Interviewer: The target is a bacterial four helix bundle protein: MTTRRFEELRVYQLSEKLADDIWKIVSEWDYMAKDTVGKQLVRAVDSVGANIAEGTGRGSYQDNRRFVRIARGSLYEVRHWLRRAYNRGLLTEDHILSTKLLLQELAPKLNAYLRSIGAQKTMTDDK

The starting binder is: SKKELKRLIFDAMDELLEAQDAIEEAIDESDDLSEEEAEKISDKLTEYFKEQFKKYVKLLDKVR

A model of the two together, with the target as the first chain:
């Protein structure tokens, strides 16, 4: 019997892409920026995927939804640190476009995923 | 200044993102929406906001 893995979830894949893009951005910064804003930004964005993955391993739908809500909160923290990075001159326009487009796609898909947890959605053939 | 204008444009993009996130949270918390209705509303919002973000980044580029 094959079970779907969290790595196959679209929200998880989007979180990984965002985290990898942020890693590349932060890697260009000098040491002080890496050790302050960079550390916080990387931790926040990695928490998104980590909480999605942990939720799938919980023993109840309620616990899974709880972790997905934590992941959603981490997306707010990512926006905070991106704002701090921008105000400190650490982001180019290309960085802004790529990160904001990923955030704009990930947030609604994370909400849809949250709604799907524990819901029995029959694929009714409405003919 | 240009720097201040760029910062205001960046903040406006965050306001768009905030508005999108708030609407998505309201969709998630609504118990009167079917999953199909919620998905349709979310898909429309995603399309609308994606085009607005692209326009704002183009505006940032024009301020150079």
């Amino acid at each position: 019997m094959t079970t779907r893995r969290f790595e196959e979830l679209r929200v998880y894949q989007l979180s990984e892409k965002l985290a990898d893009d942020i890693w590349k951005i932060v890697s260009e910064w000098d040491y002080m920026a890496k050790d302050t804003v960079g550390k916080q930004l990387v931790r926040a964005v990695d928490s998104v995927g980590a909480n999605i993955a942990e939720g799938t391993g919980r023993g109840s739908y309620q616990d899974n939804r709880r972790f997905v809500r934590i992941a959603r909160g981490s997306l707010y923290e990512v926006r905070h640190w991106l704002r701090r990075a921008y105000n400190r001159g650490l982001l180019t326009e290309d960085h802004i476009l790529s990160t904001k487009l990923l955030l704009q796609e990930l947030a609604p898909k994370l909400n849809a995923y949250l709604r799907s947890i524990g819901a029995q959605k029959t694929m009714t053939d409405d003919k | 200044s240009k720097k201040e204008l760029k910062r205001l444009i960046f903040d406006a993009m965050d306001e768009l993102l905030e508005a999108q996130d708030a609407i998505e949270e309201a969709i998630d918390e609504s118990d009167d929406l079917s999953e199909e209705e919620a998905e349709k509303i979310s898909d429309k919002l995603t399309e609308y906001f994606k085009e607005q973000f692209k326009k704002y980044v183009k505006l940032l580029d024009k301020v150079r």

Designer: Every structure and outcome here is a computed prediction, with no binding measured.

Interviewer: Round 1 is F10P. The binder's F10 rests against the target's R83, Y86, I96 and K100. Is this worth synthesizing for tighter binding?

Designer: No, it is predicted to bind worse, so we keep the starting design as the baseline. No reliable binding pose emerges. Proline probably disturbs the first helix, besides removing a well-placed ring.

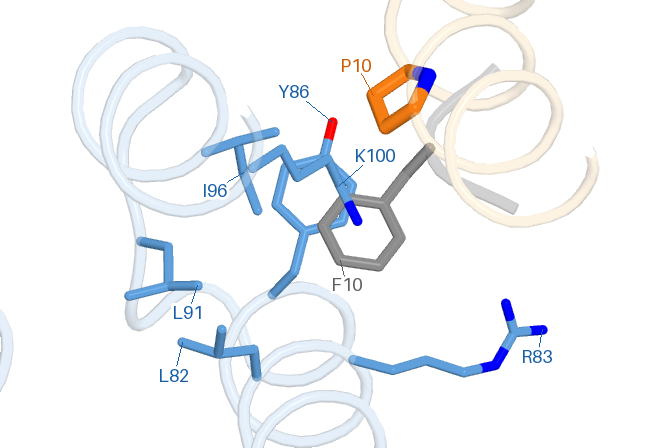
F10P, with the old side chain gray, the new one orange, and target residues including R83, Y86, I96 and K100 blue. Only one of the repeated predictions is pictured each time, with dashes for its possible hydrogen bonds; the text goes by what most predictions agree on, which may be fewer bonds.

Interviewer: Round 2 is E18D. E18 lies against target R79 and forms a salt bridge with it. Does this enhance binding?

Designer: Yes, predicted binding improves, and E18D joins the baseline. D18 keeps the bridge, while binder D14 gains one to R79 and binder D21 hydrogen-bonds to target N111. The shorter acid may let its neighbours settle closer.

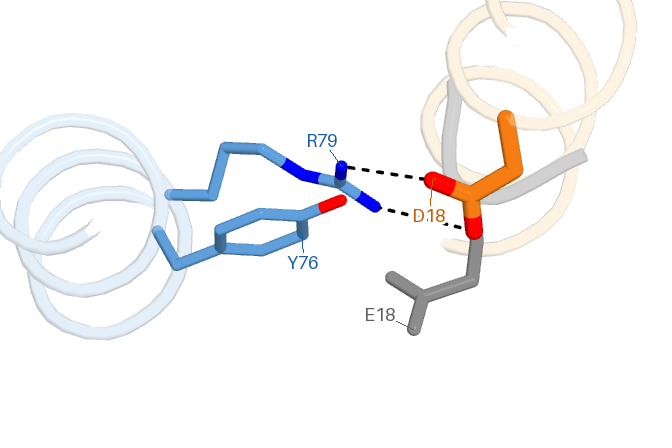
E18D beside target Y76 and R79.

Interviewer: Round 3 is K6R+Q20Y. K6 grazes target Y86, and Q20 hydrogen-bonds to target Q104. Is binding unchanged?

Designer: No, modelled binding goes up, and both edits are kept. The binder shifts: R6 forms a salt bridge with target E93, while Y20 covers target A107 and P108 and hydrogen-bonds to N111. Tyrosine plausibly suits this nonpolar patch with a polar edge, though this round cannot separate the edits.

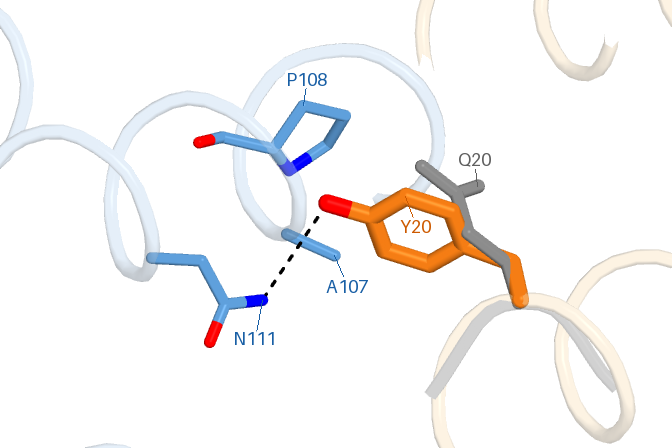
Q20Y near target A107, P108 and N111, with the old binder overlaid on the new pose.

Interviewer: Round 4 is E35D, in the second helix, where E35 just brushes target A119. Beneficial, detrimental or neutral?

Designer: Neutral in the prediction, so the baseline stays. D35 makes no lasting target contact, and there was probably little to lose.

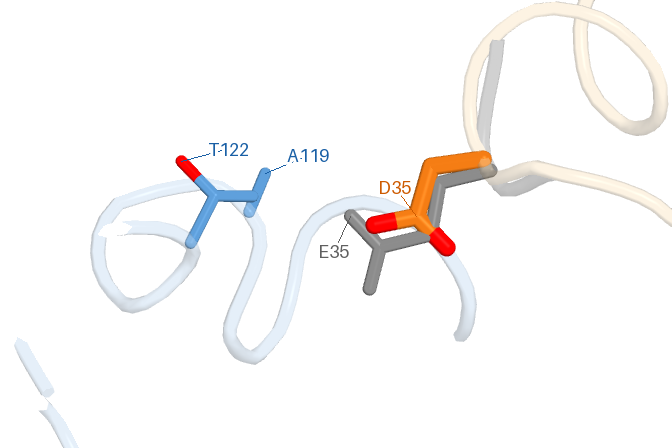
E35D with target A119 and T122.

Interviewer: Round 5 is D28Q+S42Y. D28 forms salt bridges with target R69 and R72, and S42 hydrogen-bonds to target R115. How is binding affected?

Designer: Very negatively, by prediction, and neither edit is kept. Q28 only skims R115, Y42 leans on it, and binder Y20 loses target A107 and N111. Removing a charge that pairs with arginines could be costly, but so could the added bulk.

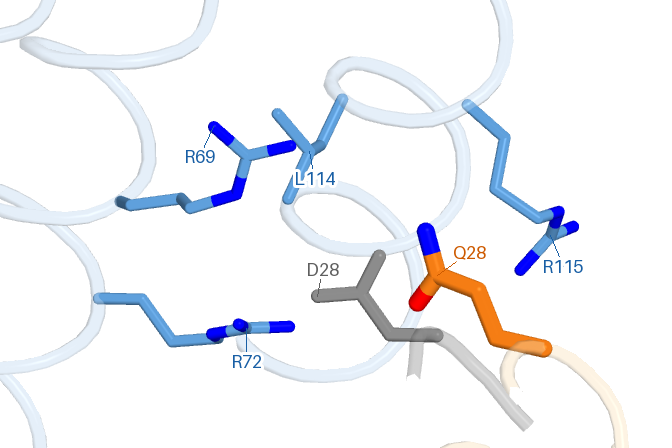
D28Q among target R69, R72, L114 and R115.

Interviewer: Round 6 is D14Y+D28F. D14 has a backbone hydrogen bond with target R79 and a salt bridge to K100, while D28 pairs with target R69 and R72. Is it worth making?

Designer: No, it is expected to bind far worse, and the baseline stands. The binder finds no dependable placement. Aromatic rings probably cannot replace acids on this positive surface, though each edit's share is unknown.

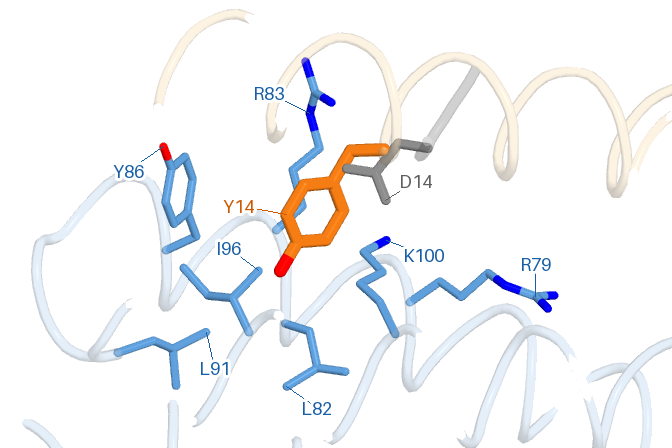
D14Y with target residues including R79, R83 and K100.

Interviewer: Round 7 is L17F. L17 currently sits against target R79. Does this strengthen binding?

Designer: Yes, computed binding improves, so F17 enters the baseline. It touches target L103 and Q104 as well as R79, and binder D14 gains contact with target R83. The larger ring seems to fill this space better.

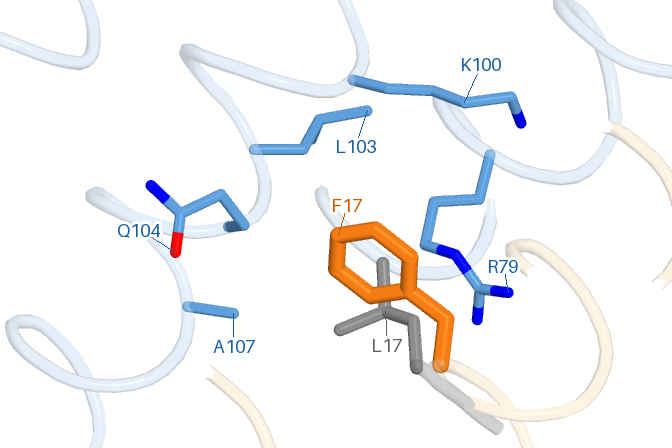
L17F among target R79, L103 and Q104.

Interviewer: Round 8 is F17L+Y20R. F17 meets target R79, L103 and Q104, and Y20 meets target A107, P108 and N111. Does binding stay the same?

Designer: No, predicted binding goes down, and both edits are dropped. In a shifted pose, L17 keeps the ring's partners, while R20 touches P108 and hydrogen-bonds to Q104. Binder R6 loses target E93. Losing tyrosine may drive the shift, but the edits are not separated here.

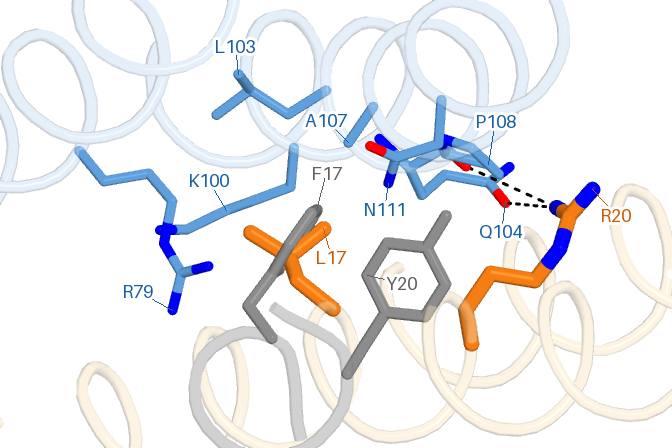
F17L+Y20R with target R79, L103, Q104, P108 and N111.

Interviewer: Round 9 is E35D+D43K. Neither original residue consistently touches the target. Which label fits?

Designer: Neutral, as modelled, and the baseline holds. Neither replacement engages the target, which probably explains why even a charge reversal is tolerated.

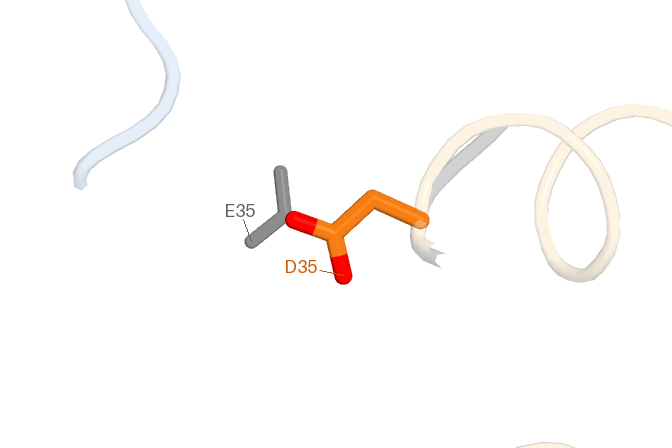
E35D, with no target residue close enough to draw.

Interviewer: Round 10 is E35D+K50L. E35 has no stable partner, while K50 touches target P108 near the similarly charged K109. What happens to binding?

Designer: Very little is predicted to happen, so neither edit is kept. D35 stays free, and L50 rests on target Q104. Relief from charge repulsion may offset the lost P108 contact.

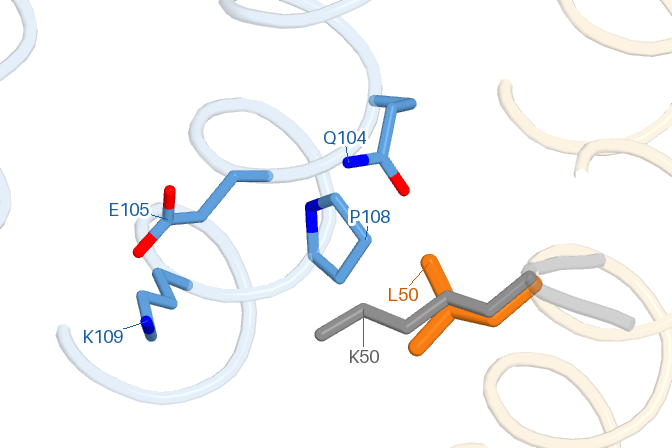
K50L near target Q104, E105, P108 and K109.

Interviewer: Round 11 is D43K+K50L. D43 has no regular target contact, and K50 lies on target P108. Would this merit synthesis for tighter binding?

Designer: Probably not; predicted binding looks unchanged, and the baseline remains. K43 finds no partner, and L50 again meets target Q104, apparently an even trade.

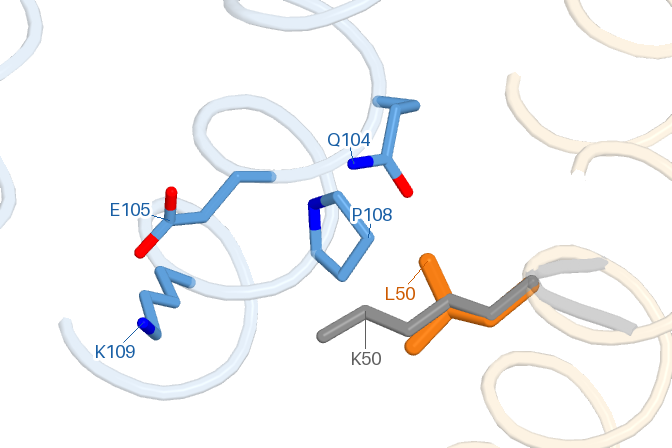
K50L beside target Q104, P108 and K109.

Interviewer: Round 12 is Y20Q. Y20 covers target A107 and P108 and hydrogen-bonds to N111. Does restoring glutamine enhance binding?

Designer: No, it sharply reduces predicted binding, so Y20 stays. Q20 returns to hydrogen-bonding with target Q104, the pose moves, and binder R6 loses target E93. This isolates position 20 and suggests that tyrosine helps seat the whole helix.

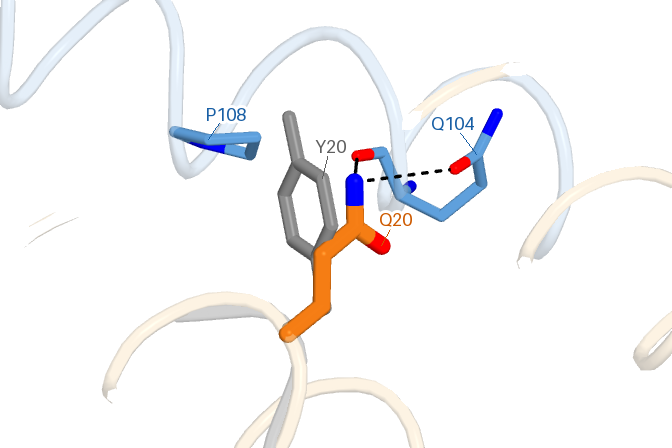
Y20Q near target Q104 and P108, with the old binder overlaid on the new pose.

Interviewer: Round 13 is F17I. F17 spans target R79, L103 and Q104. Does this leave binding unchanged?

Designer: No, computed binding falls, and F17 is retained. I17 reaches only R79, and binder D14 loses its packing and backbone hydrogen bond with target R83. Like leucine, isoleucine is hydrophobic but seems to fill this space less well than the ring.

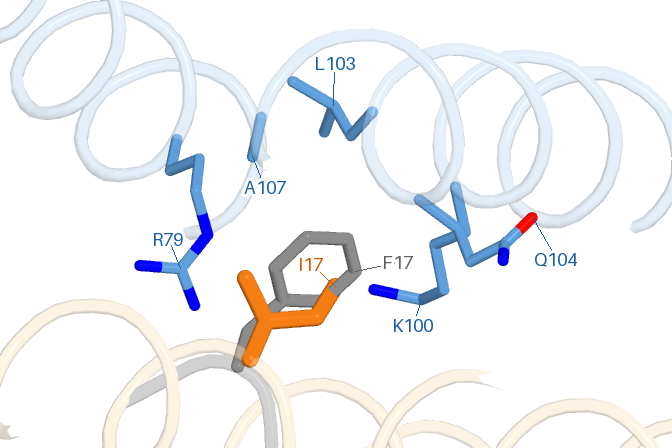
F17I among target R79, L103 and Q104.

Interviewer: Round 14 is K50L alone, replacing the lysine beside target P108 and K109. Helpful, harmful or neutral?

Designer: Neutral by prediction, so K50 remains. L50 contacts target Q104, as it does in the paired edits, and either side chain appears acceptable.

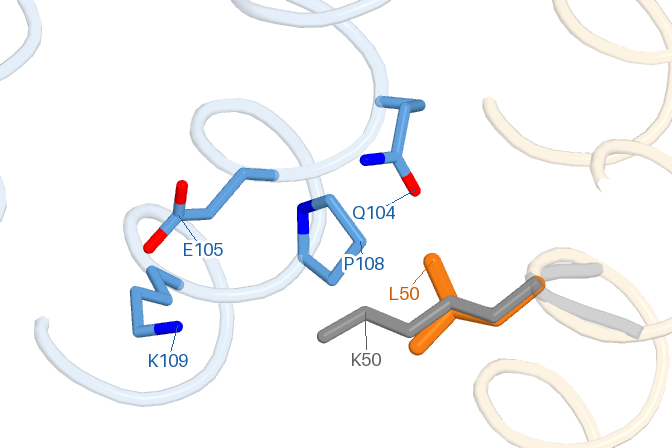
K50L with target Q104, E105, P108 and K109.

Interviewer: Round 15 is D43K alone. D43 lacks a persistent target partner. How does binding respond?

Designer: It hardly does in the prediction, and the baseline is unchanged. K43 is also unengaged, so its charge probably matters little.

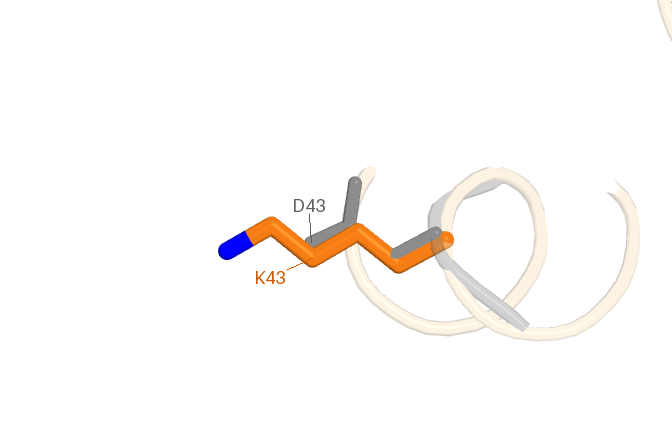
D43K, with no target residue near enough to show.

Interviewer: Round 16 is M13F. M13 rests against target K100. Is this one worth synthesizing?

Designer: No, it is predicted to bind far worse, so M13 stays. F13 still touches K100, but binder D14 loses its backbone hydrogen bond with target R83, and binder K50 leaves target P108. A rigid ring may fit less easily than flexible methionine, though the contacts don't explain so large a drop.

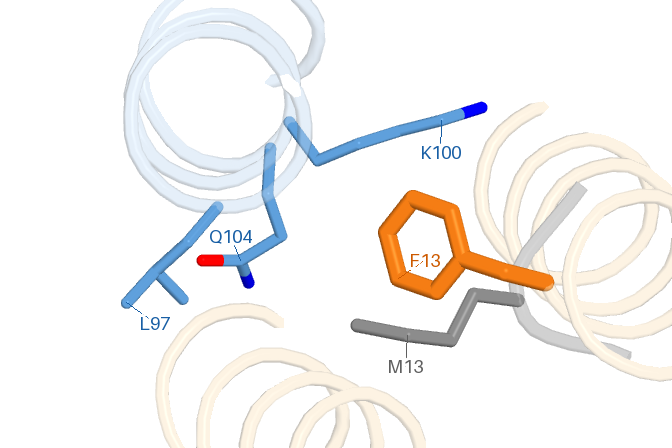
M13F near target L97, K100 and Q104.

Interviewer: Round 17 is E35D on the current baseline, where E35 makes no sustained target contact. Does it improve binding?

Designer: No, modelled binding is essentially unaltered, and the edit is left out. D35 likewise appears to sit outside the interface.

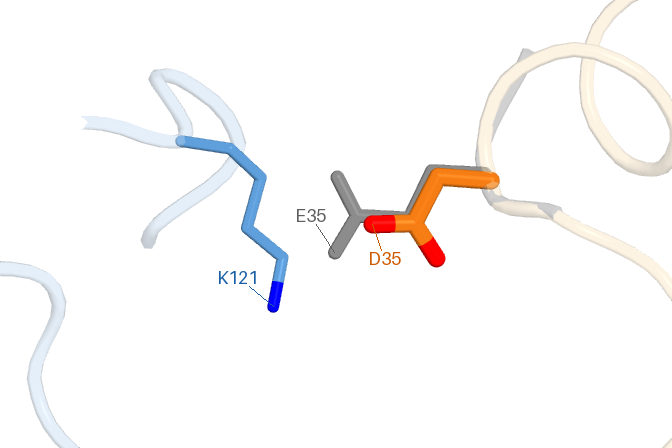
E35D with target K121.

Interviewer: Which design comes out best overall?

Designer: The one carrying K6R+L17F+E18D+Q20Y, which has a confidently modelled interface and is predicted to bind far better than the start: SKKELRRLIFDAMDELFDAYDAIEEAIDESDDLSEEEAEKISDKLTEYFKEQFKKYVKLLDKVR

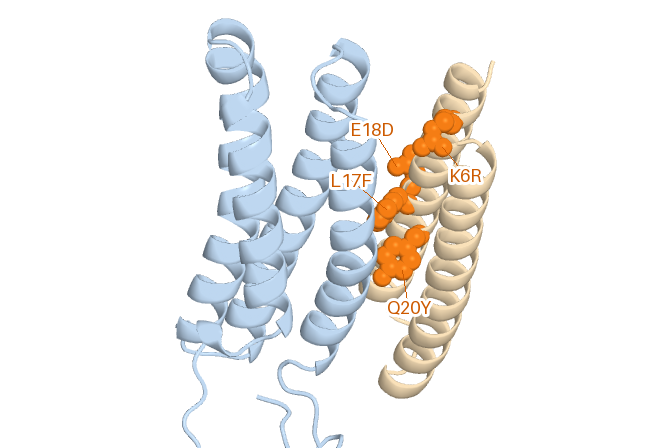
The final complex, with the target pale blue, the binder pale orange, and side chains that differ from the start as orange spheres.

Interviewer: What does this target want from a binder?

Designer: The predictions favor a first helix combining acids with well-placed rings. Binder D14, D18 and D21 pair with the target's cluster of R79, R83 and K100, with aspartate preferred over glutamate at 18. Binder E24 pairs with target R115, and D28 with target R69 and R72. Binder R6 meets target E93, although its own contribution is never isolated.

Among the rings, they favor F10 against target I96 and K100, F17 reaching target L103 and Q104, and Y20 over target A107 and P108 with a hydrogen bond to N111. From the second helix, F49 and F53 add packing around target Q104, and S42 hydrogen-bonds to target R115.

The edits tried at binder positions 35, 43 and 50 make little predicted difference. The predictions argue against proline at 10, phenylalanine in place of M13, leucine or isoleucine at 17, and giving up Y20. They also disfavor the paired edits that remove the acids at 14 or 28 while adding bulk.